# An antibody Fv against a Sel1 repeat protein

The starting design is an antibody Fv that sits against a helical surface of a Sel1 repeat family protein from Alphaproteobacteria.

Target: MGLNNPPRPSEASIWYGKAAEAGLPQAQHNLGLLRAEGRGVRKDIILAYFWLKVSSQKLISSRKALNNLHKSQKFSKDQIRKINQLLRAYYYKN

Starting design: VH: QVQLQQSGAELVRPGTSVKMSCKAAGYTFTDNYMGWIKQRPGHGLEWIGDIDPEDGDTNYNEKFKVKATLTADTSSVTAYMQLSSLTSEDSAIYYCTRTNTLDFDYWGQGTLVTVSA VL: DIVMTQSPSSLAMSVGQKVTLSCKSSQSLLLLLFKVNFLAWYQQKPGQSPKMLVYFASKRHSGVPDRFIGSGSGTDFTLTISSVQAEDLADYFCQQFLNDRPTFGAGTKLELK

This is the structural model for those sequences.
Amino acid sequence: MGLNNPPRPSEASIWYGKAAEAGLPQAQHNLGLLRAEGRGVRKDIILAYFWLKVSSQKLISSRKALNNLHKSQKFSKDQIRKINQLLRAYYYKN
Amino acid sequence: QVQLQQSGAELVRPGTSVKMSCKAAGYTFTDNYMGWIKQRPGHGLEWIGDIDPEDGDTNYNEKFKVKATLTADTSSVTAYMQLSSLTSEDSAIYYCTRTNTLDFDYWGQGTLVTVSA
Amino acid sequence: DIVMTQSPSSLAMSVGQKVTLSCKSSQSLLLLLFKVNFLAWYQQKPGQSPKMLVYFASKRHSGVPDRFIGSGSGTDFTLTISSVQAEDLADYFCQQFLNDRPTFGAGTKLELK
């Protein structure tokens, strides 16, 4: 692990993944942005919305990013249902 | 205490329609989806669809999309299901049930529909 | 559709015996991101509507006695009744809620010897 050097995008996404699952709001925010853009992880707007929604409970920057995602992306009813499933699973575990 | 009270049994003829009701109590009606499930001997339990009472938005099992119509009335705290073009295959017990993400935590007592010539 | 297969179709037990009911899904129900299985168990006593026993494979619903134990992951799940009581005479159904089209198993009928 290159703690004194900037990690590669794929290594950064692994670190953010573990930290986000542990409940760290800034990591959840950063992972949400990576998923929205597909940087170091496969692009996934459902996971992007999910992580930004979770982190928006504590971070204004996440709320702003979530609003921007709404403006740039239309979510289908099926996608909204999938997001709600993720939220329920996350809060059950945490 | 969450309670779902369904309308009484229906004896109906083929080709007609039937509309059944499900009155909710003990929780905020618009906080949860209302689901509908068909139970028939030999065919088990089948999800028909659900409705969001807040805005009337519906999700249907494709198998039932033409057969069933789901509505809700927030002023009477009641969800409804109408079954159209009835055949003997529609003879079953129909349950309303409370749901958020498609597991079903509270169920009505069921409405028996018998389609007989 | 995700096919849910239950076994046995029926069994007879004496009060106090341990019962293990099987439920298998045609696809994994495990959401790897949070290691949560989207499986529920329901009990239906004769002449009654179903009642939820377990969700997320192992979480007992409110008011469910601790003798009802859900376990398993992925495609293989069990409901164990550690010491069967007379009031446990019922049909038992598993149900997946992973995708937008929930499906049920055909059920296992538990009878009293």

Numbering runs sequentially along each chain. The heavy chain meets the target's basic residues: heavy D50 and D103 form salt bridges with R81 and R88, while heavy L102 rests against R81. The light chain covers a more hydrophobic stretch, with light F34 against target F50, W51, A89 and Y90, and light V36 and F56 beside target Y92. Between these regions, the backbone of light F97 and L98 hydrogen-bonds to target Q85.

All structures and outcomes here are computed, and none comes from an experiment.

## Variant 1

Heavy L102→G + light F97→S is predicted to make the Fv bind far worse. Heavy L102 lies against target R81, and light F97 offers its backbone to Q85. With both large side chains gone, no reliable pose emerges, so neither edit can be singled out. The starting design stays.

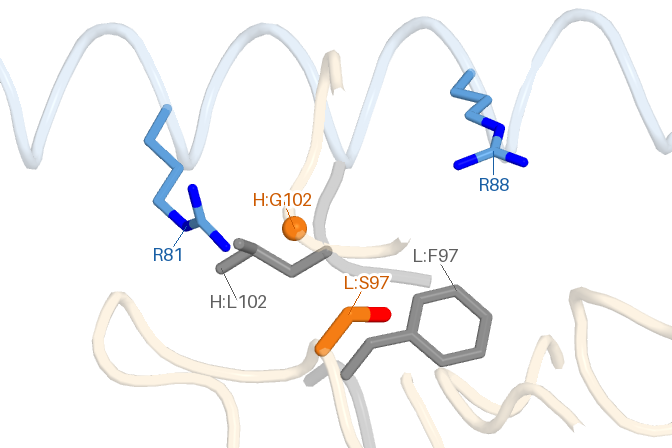
Heavy L102→G and light F97→S near target R81 and R88, with old side chains gray, new ones orange and target residues blue. Dashes in these pictures mark polar contacts in a single prediction; a bond that most other predictions lack is treated as absent in the text.

## Variant 2

Computed against the starting design, heavy N59→S + light L33→F is about flat for binding. Both original residues only graze the target. The serine hydrogen-bonds to target K77 and D78, and the phenylalanine lies against E21 and W51. These added contacts bring no evident benefit, and neither edit is kept.

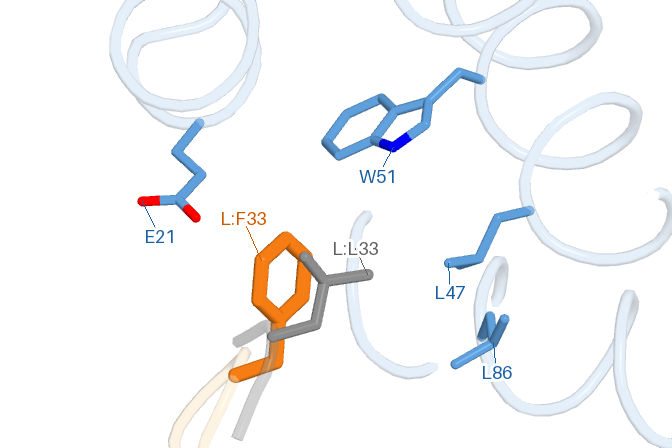
Light L33→F beside target E21, L47, W51 and L86.

## Variant 3

The predicted consequence of heavy T58→A for complex formation is a gain. Neither residue at this CDR-H2 position holds a steady contact with the target, so the contacts do not explain the result. This becomes the best design so far.

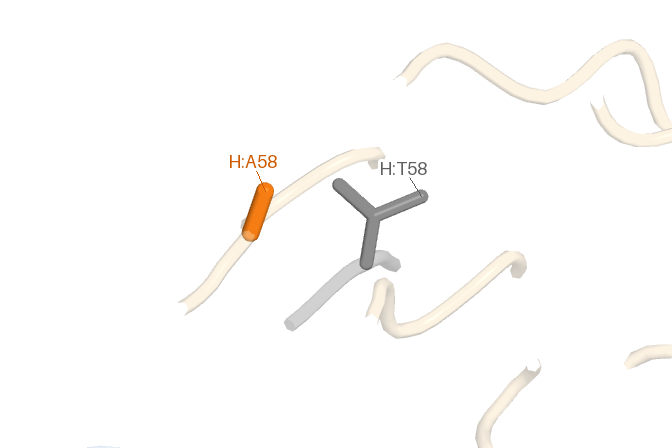
Heavy T58→A, with no target residue near enough to draw.

## Variant 4

Swap in light L33→Y + light S58→F and the Fv ends up a far weaker predicted binder. The original residues brush target E21, L47 and L86, and Y92, respectively. With two added rings, the model finds no dependable pose. Variant 2 accommodates a ring at light 33, so the hydroxyl or the bulk at light 58 may be responsible. Both edits are dropped.

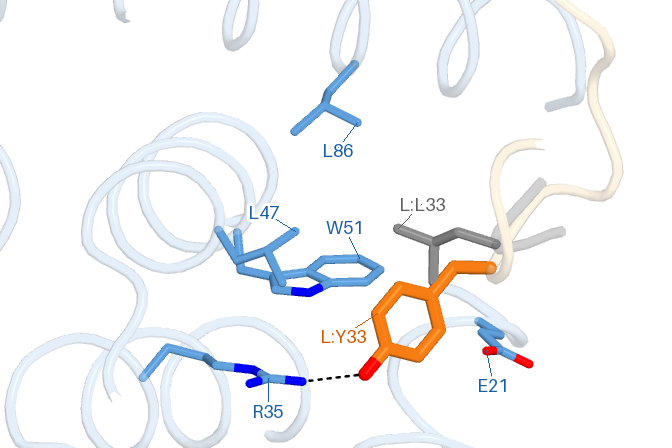
Light L33→Y near target E21, R35, L47, W51 and L86.

## Variant 5

Heavy Y33→D + light D100→N is predicted to make the Fv bind better. Heavy 33 trades packing against target R81 for a salt bridge with it. Light D100 sits close to the like charge of target D78, whereas the neutral asparagine hydrogen-bonds to it. Heavy T101 loses its packing on R88. Improved charge matching plausibly explains the gain, though the two contributions cannot be separated. Both edits carry forward.

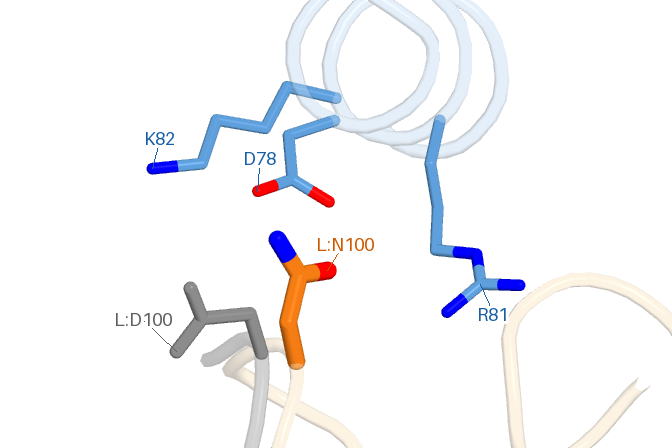
Light D100→N beside target D78, R81 and K82.

## Variant 6

Computed against the best design so far, heavy D103→G + light F34→L is strongly negative for binding. The glycine removes the carboxylate that pairs with target R88, and the leucine replaces the ring set among F50, W51, A89 and Y90. No trustworthy pose remains to show which matters more, and the pair is discarded.

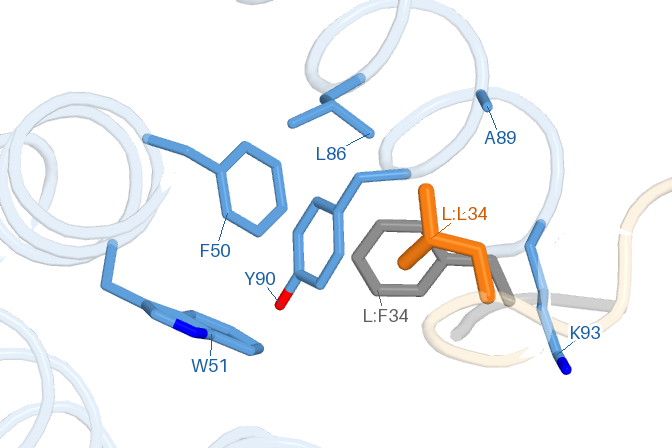
Light F34→L among target F50, W51, L86, A89, Y90 and K93.

## Variant 7

For heavy D103→Y + light F34→Y, the predicted consequence is a large loss. Light 34 keeps a ring but gains a hydroxyl, heavy 103 again loses its charge, and the pose is again uncertain. The missing salt bridge to target R88 is a shared suspect with variant 6, without being isolated. Neither edit stays.

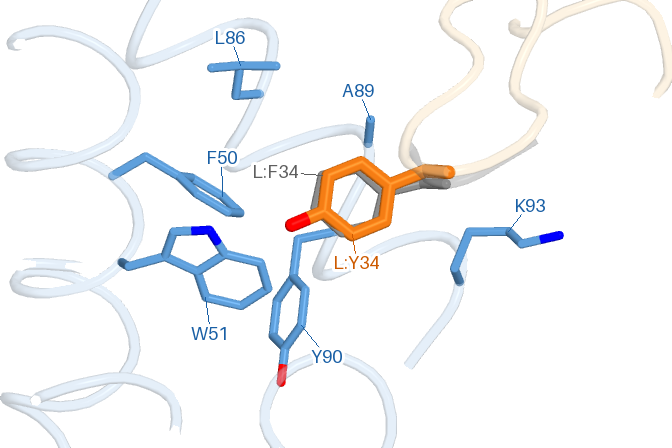
Light F34→Y among target F50, W51, L86, A89, Y90 and K93.

## Variant 8

Swap in light L31→I + light F34→R and the Fv is expected to bind more weakly. The isoleucine only skims target L86, which the leucine packs against. The arginine keeps A89 and Y90 and hydrogen-bonds to the Y90 backbone, but gives up F50 and W51. A charged group probably suits this hydrophobic patch poorly, though the looser fit at light 31 may contribute. Both are dropped.

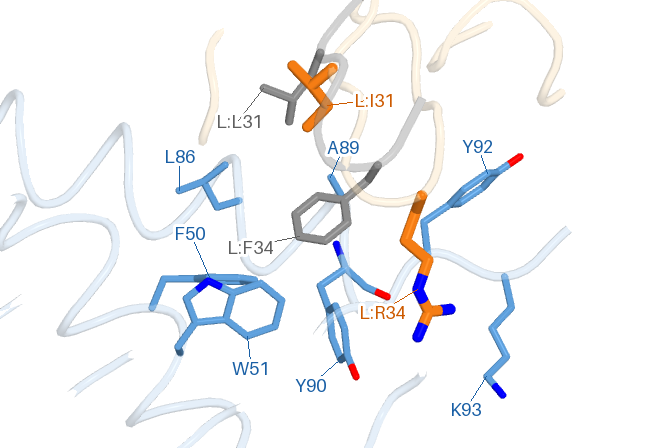
Light L31→I and F34→R near target F50, W51, L86, A89 and Y90.

## Variant 9

Light L32→E + light F34→M is predicted to improve binding. Light 32 has no steady target contact before or after. The methionine retains target F50, A89 and Y90 and exchanges W51 for L86. A flexible nonpolar chain may fit this patch well, but an indirect effect of the glutamate cannot be excluded. Both edits join the best design so far.

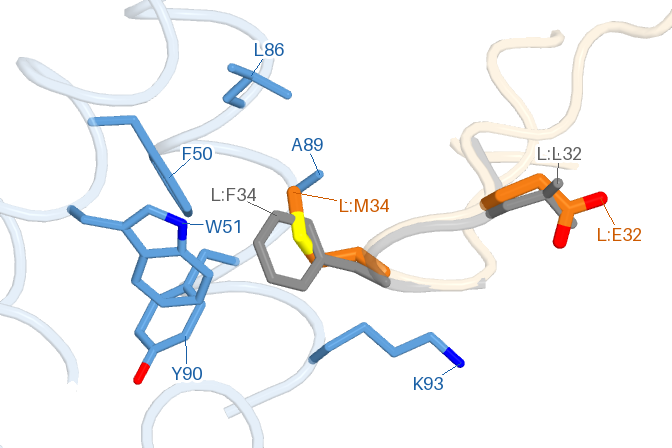
Light L32→E and F34→M near target F50, W51, L86, A89 and Y90.

## Variant 10

Computed against that design, light F38→L + light F56→L is strongly negative for binding. Light 38 keeps target Q85 but loses A89, and light 56 keeps Y92 but loses R88. Heavy T101 and L102 also lose contacts, while heavy D31 and N100 acquire new ones. The broad rings seem to help seat both chains, and they are retained.

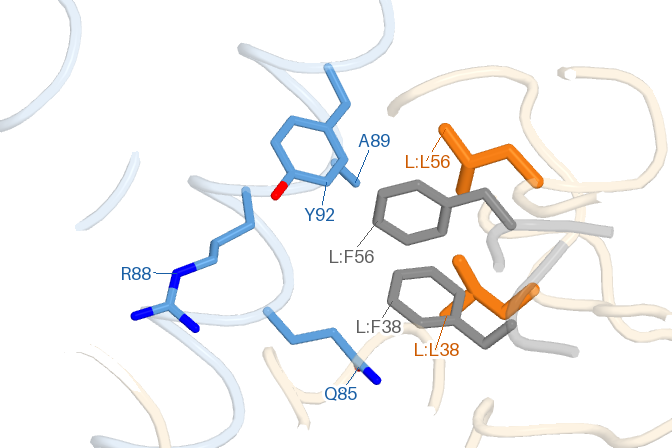
Light F38→L and F56→L beside target Q85, R88, A89 and Y92.

## Variant 11

The modelled consequence of heavy N100→L + heavy D103→E is a loss of binding strength. The leucine packs on target R88, where the asparagine has no steady contact, and the glutamate preserves the salt bridge to R88. The contacts alone do not account for the loss. The pair is set aside.

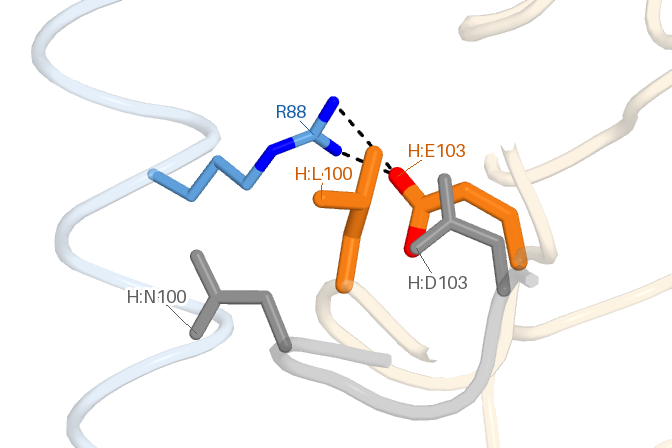
Heavy N100→L and D103→E beside target R88.

## Variant 12

Swap in heavy N100→L alone and the Fv is predicted to bind much like the best design so far. The leucine again reaches target R88, with no evident benefit, and is not kept. This points to the glutamate as the cost in variant 11.

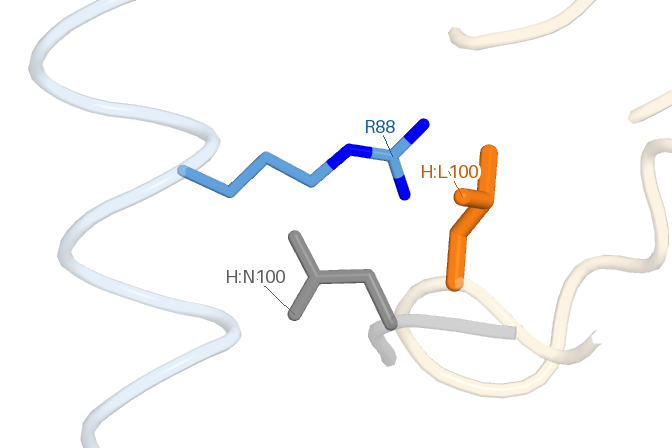
Heavy N100→L beside target R88.

## Variant 13

Heavy M34→I + heavy D103→E is predicted to make the Fv bind worse. Heavy 34 makes no steady target contact in either form. The salt bridge to target R88 persists, but light L98 loses its backbone hydrogen bond to Q85, possibly through a small shift in seating. Neither edit carries forward.

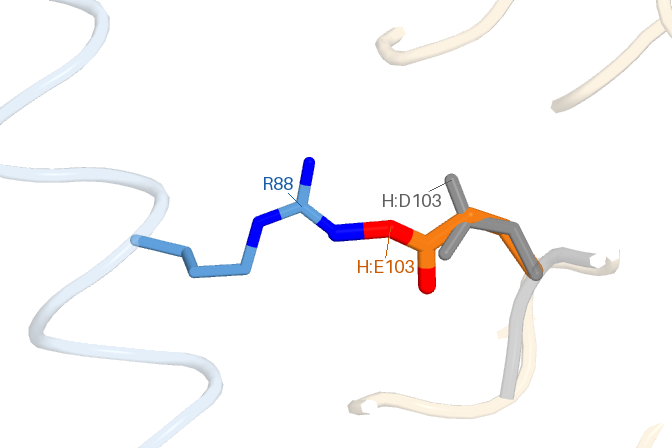
Heavy D103→E beside target R88.

## Variant 14

Computed against the best design so far, heavy D103→E alone is negative for binding. Glutamate keeps the salt bridge and even adds packing against target R88. Since the charge is unchanged, the extra methylene probably imposes less favorable geometry or costs more flexibility. Aspartate stays.

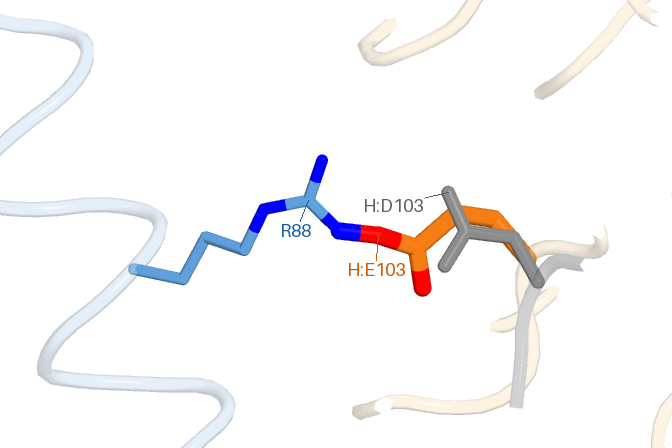
The single edit heavy D103→E beside target R88.

## Variant 15

For heavy L102→G + heavy D103→E, the predicted consequence is a large loss. The bridge to target R88 survives, but glycine abandons the packing on R81. The drop exceeds that of the glutamate alone, suggesting that the leucine supports the interface or steadies CDR-H3, consistent with variant 1. Both edits are discarded.

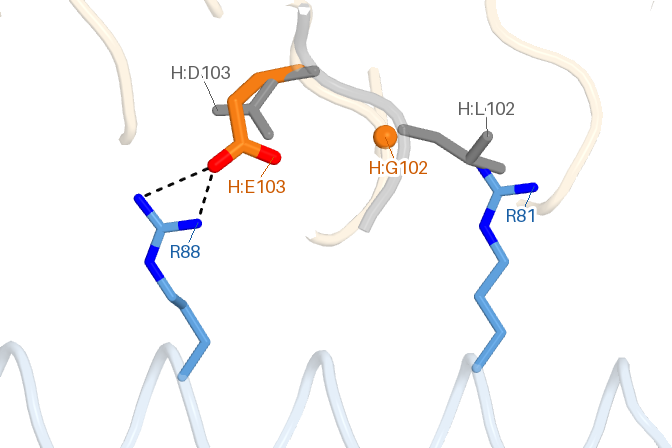
Heavy L102→G and D103→E beside target R81 and R88.

## Variant 16

Swap in light V36→A + light N100→W and the Fv ends up a far weaker predicted binder. Alanine loses target Y92 and scarcely reaches A89 and K93. Tryptophan exchanges the hydrogen bond to D78 for packing on R81 and K82, while heavy L102 loses R81. Both a gap at light 36 and crowding at light 100 are plausible causes. Neither edit is kept.

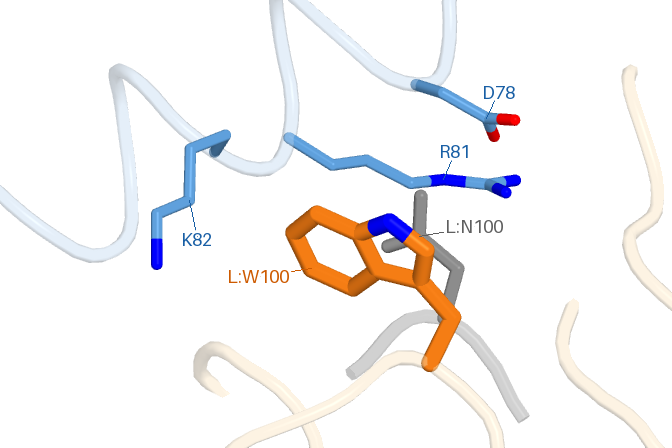
Light N100→W near target D78, R81 and K82.

## Variant 17

Heavy M34→I alone is predicted to leave binding about the same. Neither side chain engages the target steadily, which fits the glutamate being the liability in variant 13. Methionine stays.

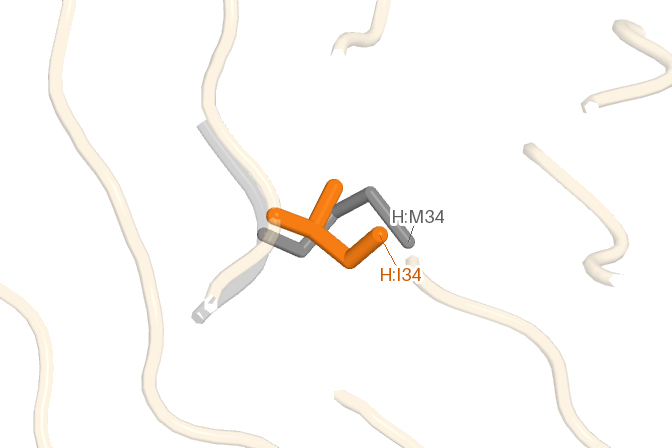
Heavy M34→I, with no target residue near enough to draw.

## What the target wants

The best design overall is variant 9, carrying heavy Y33→D + heavy T58→A + light L32→E + light F34→M + light D100→N. It is predicted to bind far better than the start, with moderate confidence in the modelled interface.

Final design: VH: QVQLQQSGAELVRPGTSVKMSCKAAGYTFTDNDMGWIKQRPGHGLEWIGDIDPEDGDANYNEKFKVKATLTADTSSVTAYMQLSSLTSEDSAIYYCTRTNTLDFDYWGQGTLVTVSA VL: DIVMTQSPSSLAMSVGQKVTLSCKSSQSLLLELMKVNFLAWYQQKPGQSPKMLVYFASKRHSGVPDRFIGSGSGTDFTLTISSVQAEDLADYFCQQFLNNRPTFGAGTKLELK

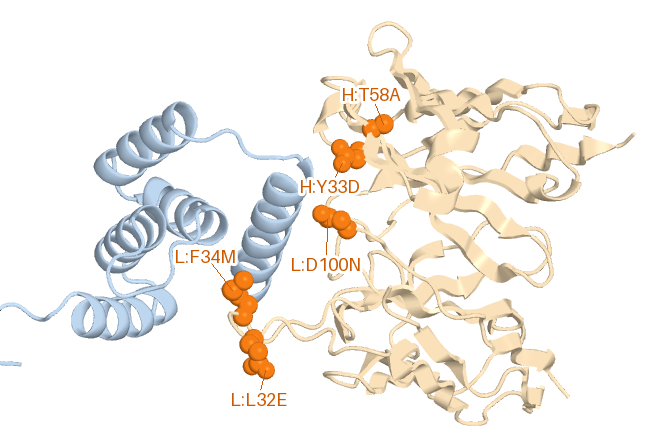
The final complex, with the target pale blue, the binder pale orange and the changed side chains as orange spheres.

The predictions favor acids facing the target's arginines: heavy D33 and D50 at R81, and heavy D103 at R88, where aspartate outperforms glutamate. Beside target D78, they favor a small, neutral hydrogen-bonding residue such as light N100. Heavy T101 and the backbone of light F97 and L98 hold the region around target Q85.

Elsewhere the favored side chains are nonpolar: leucine at heavy 102 and light 31, methionine at light 34, valine at light 36, and rings at light 38 and 56. Much of this evidence comes from paired edits, and the benefit of heavy A58 remains unexplained.

The predictions discourage shrinking heavy 102 or light 36, 38 and 56, removing the charge at heavy 103, placing arginine at light 34, and putting a bulky ring at light 100. Extra contacts alone, as with heavy L100, do not ensure stronger predicted binding.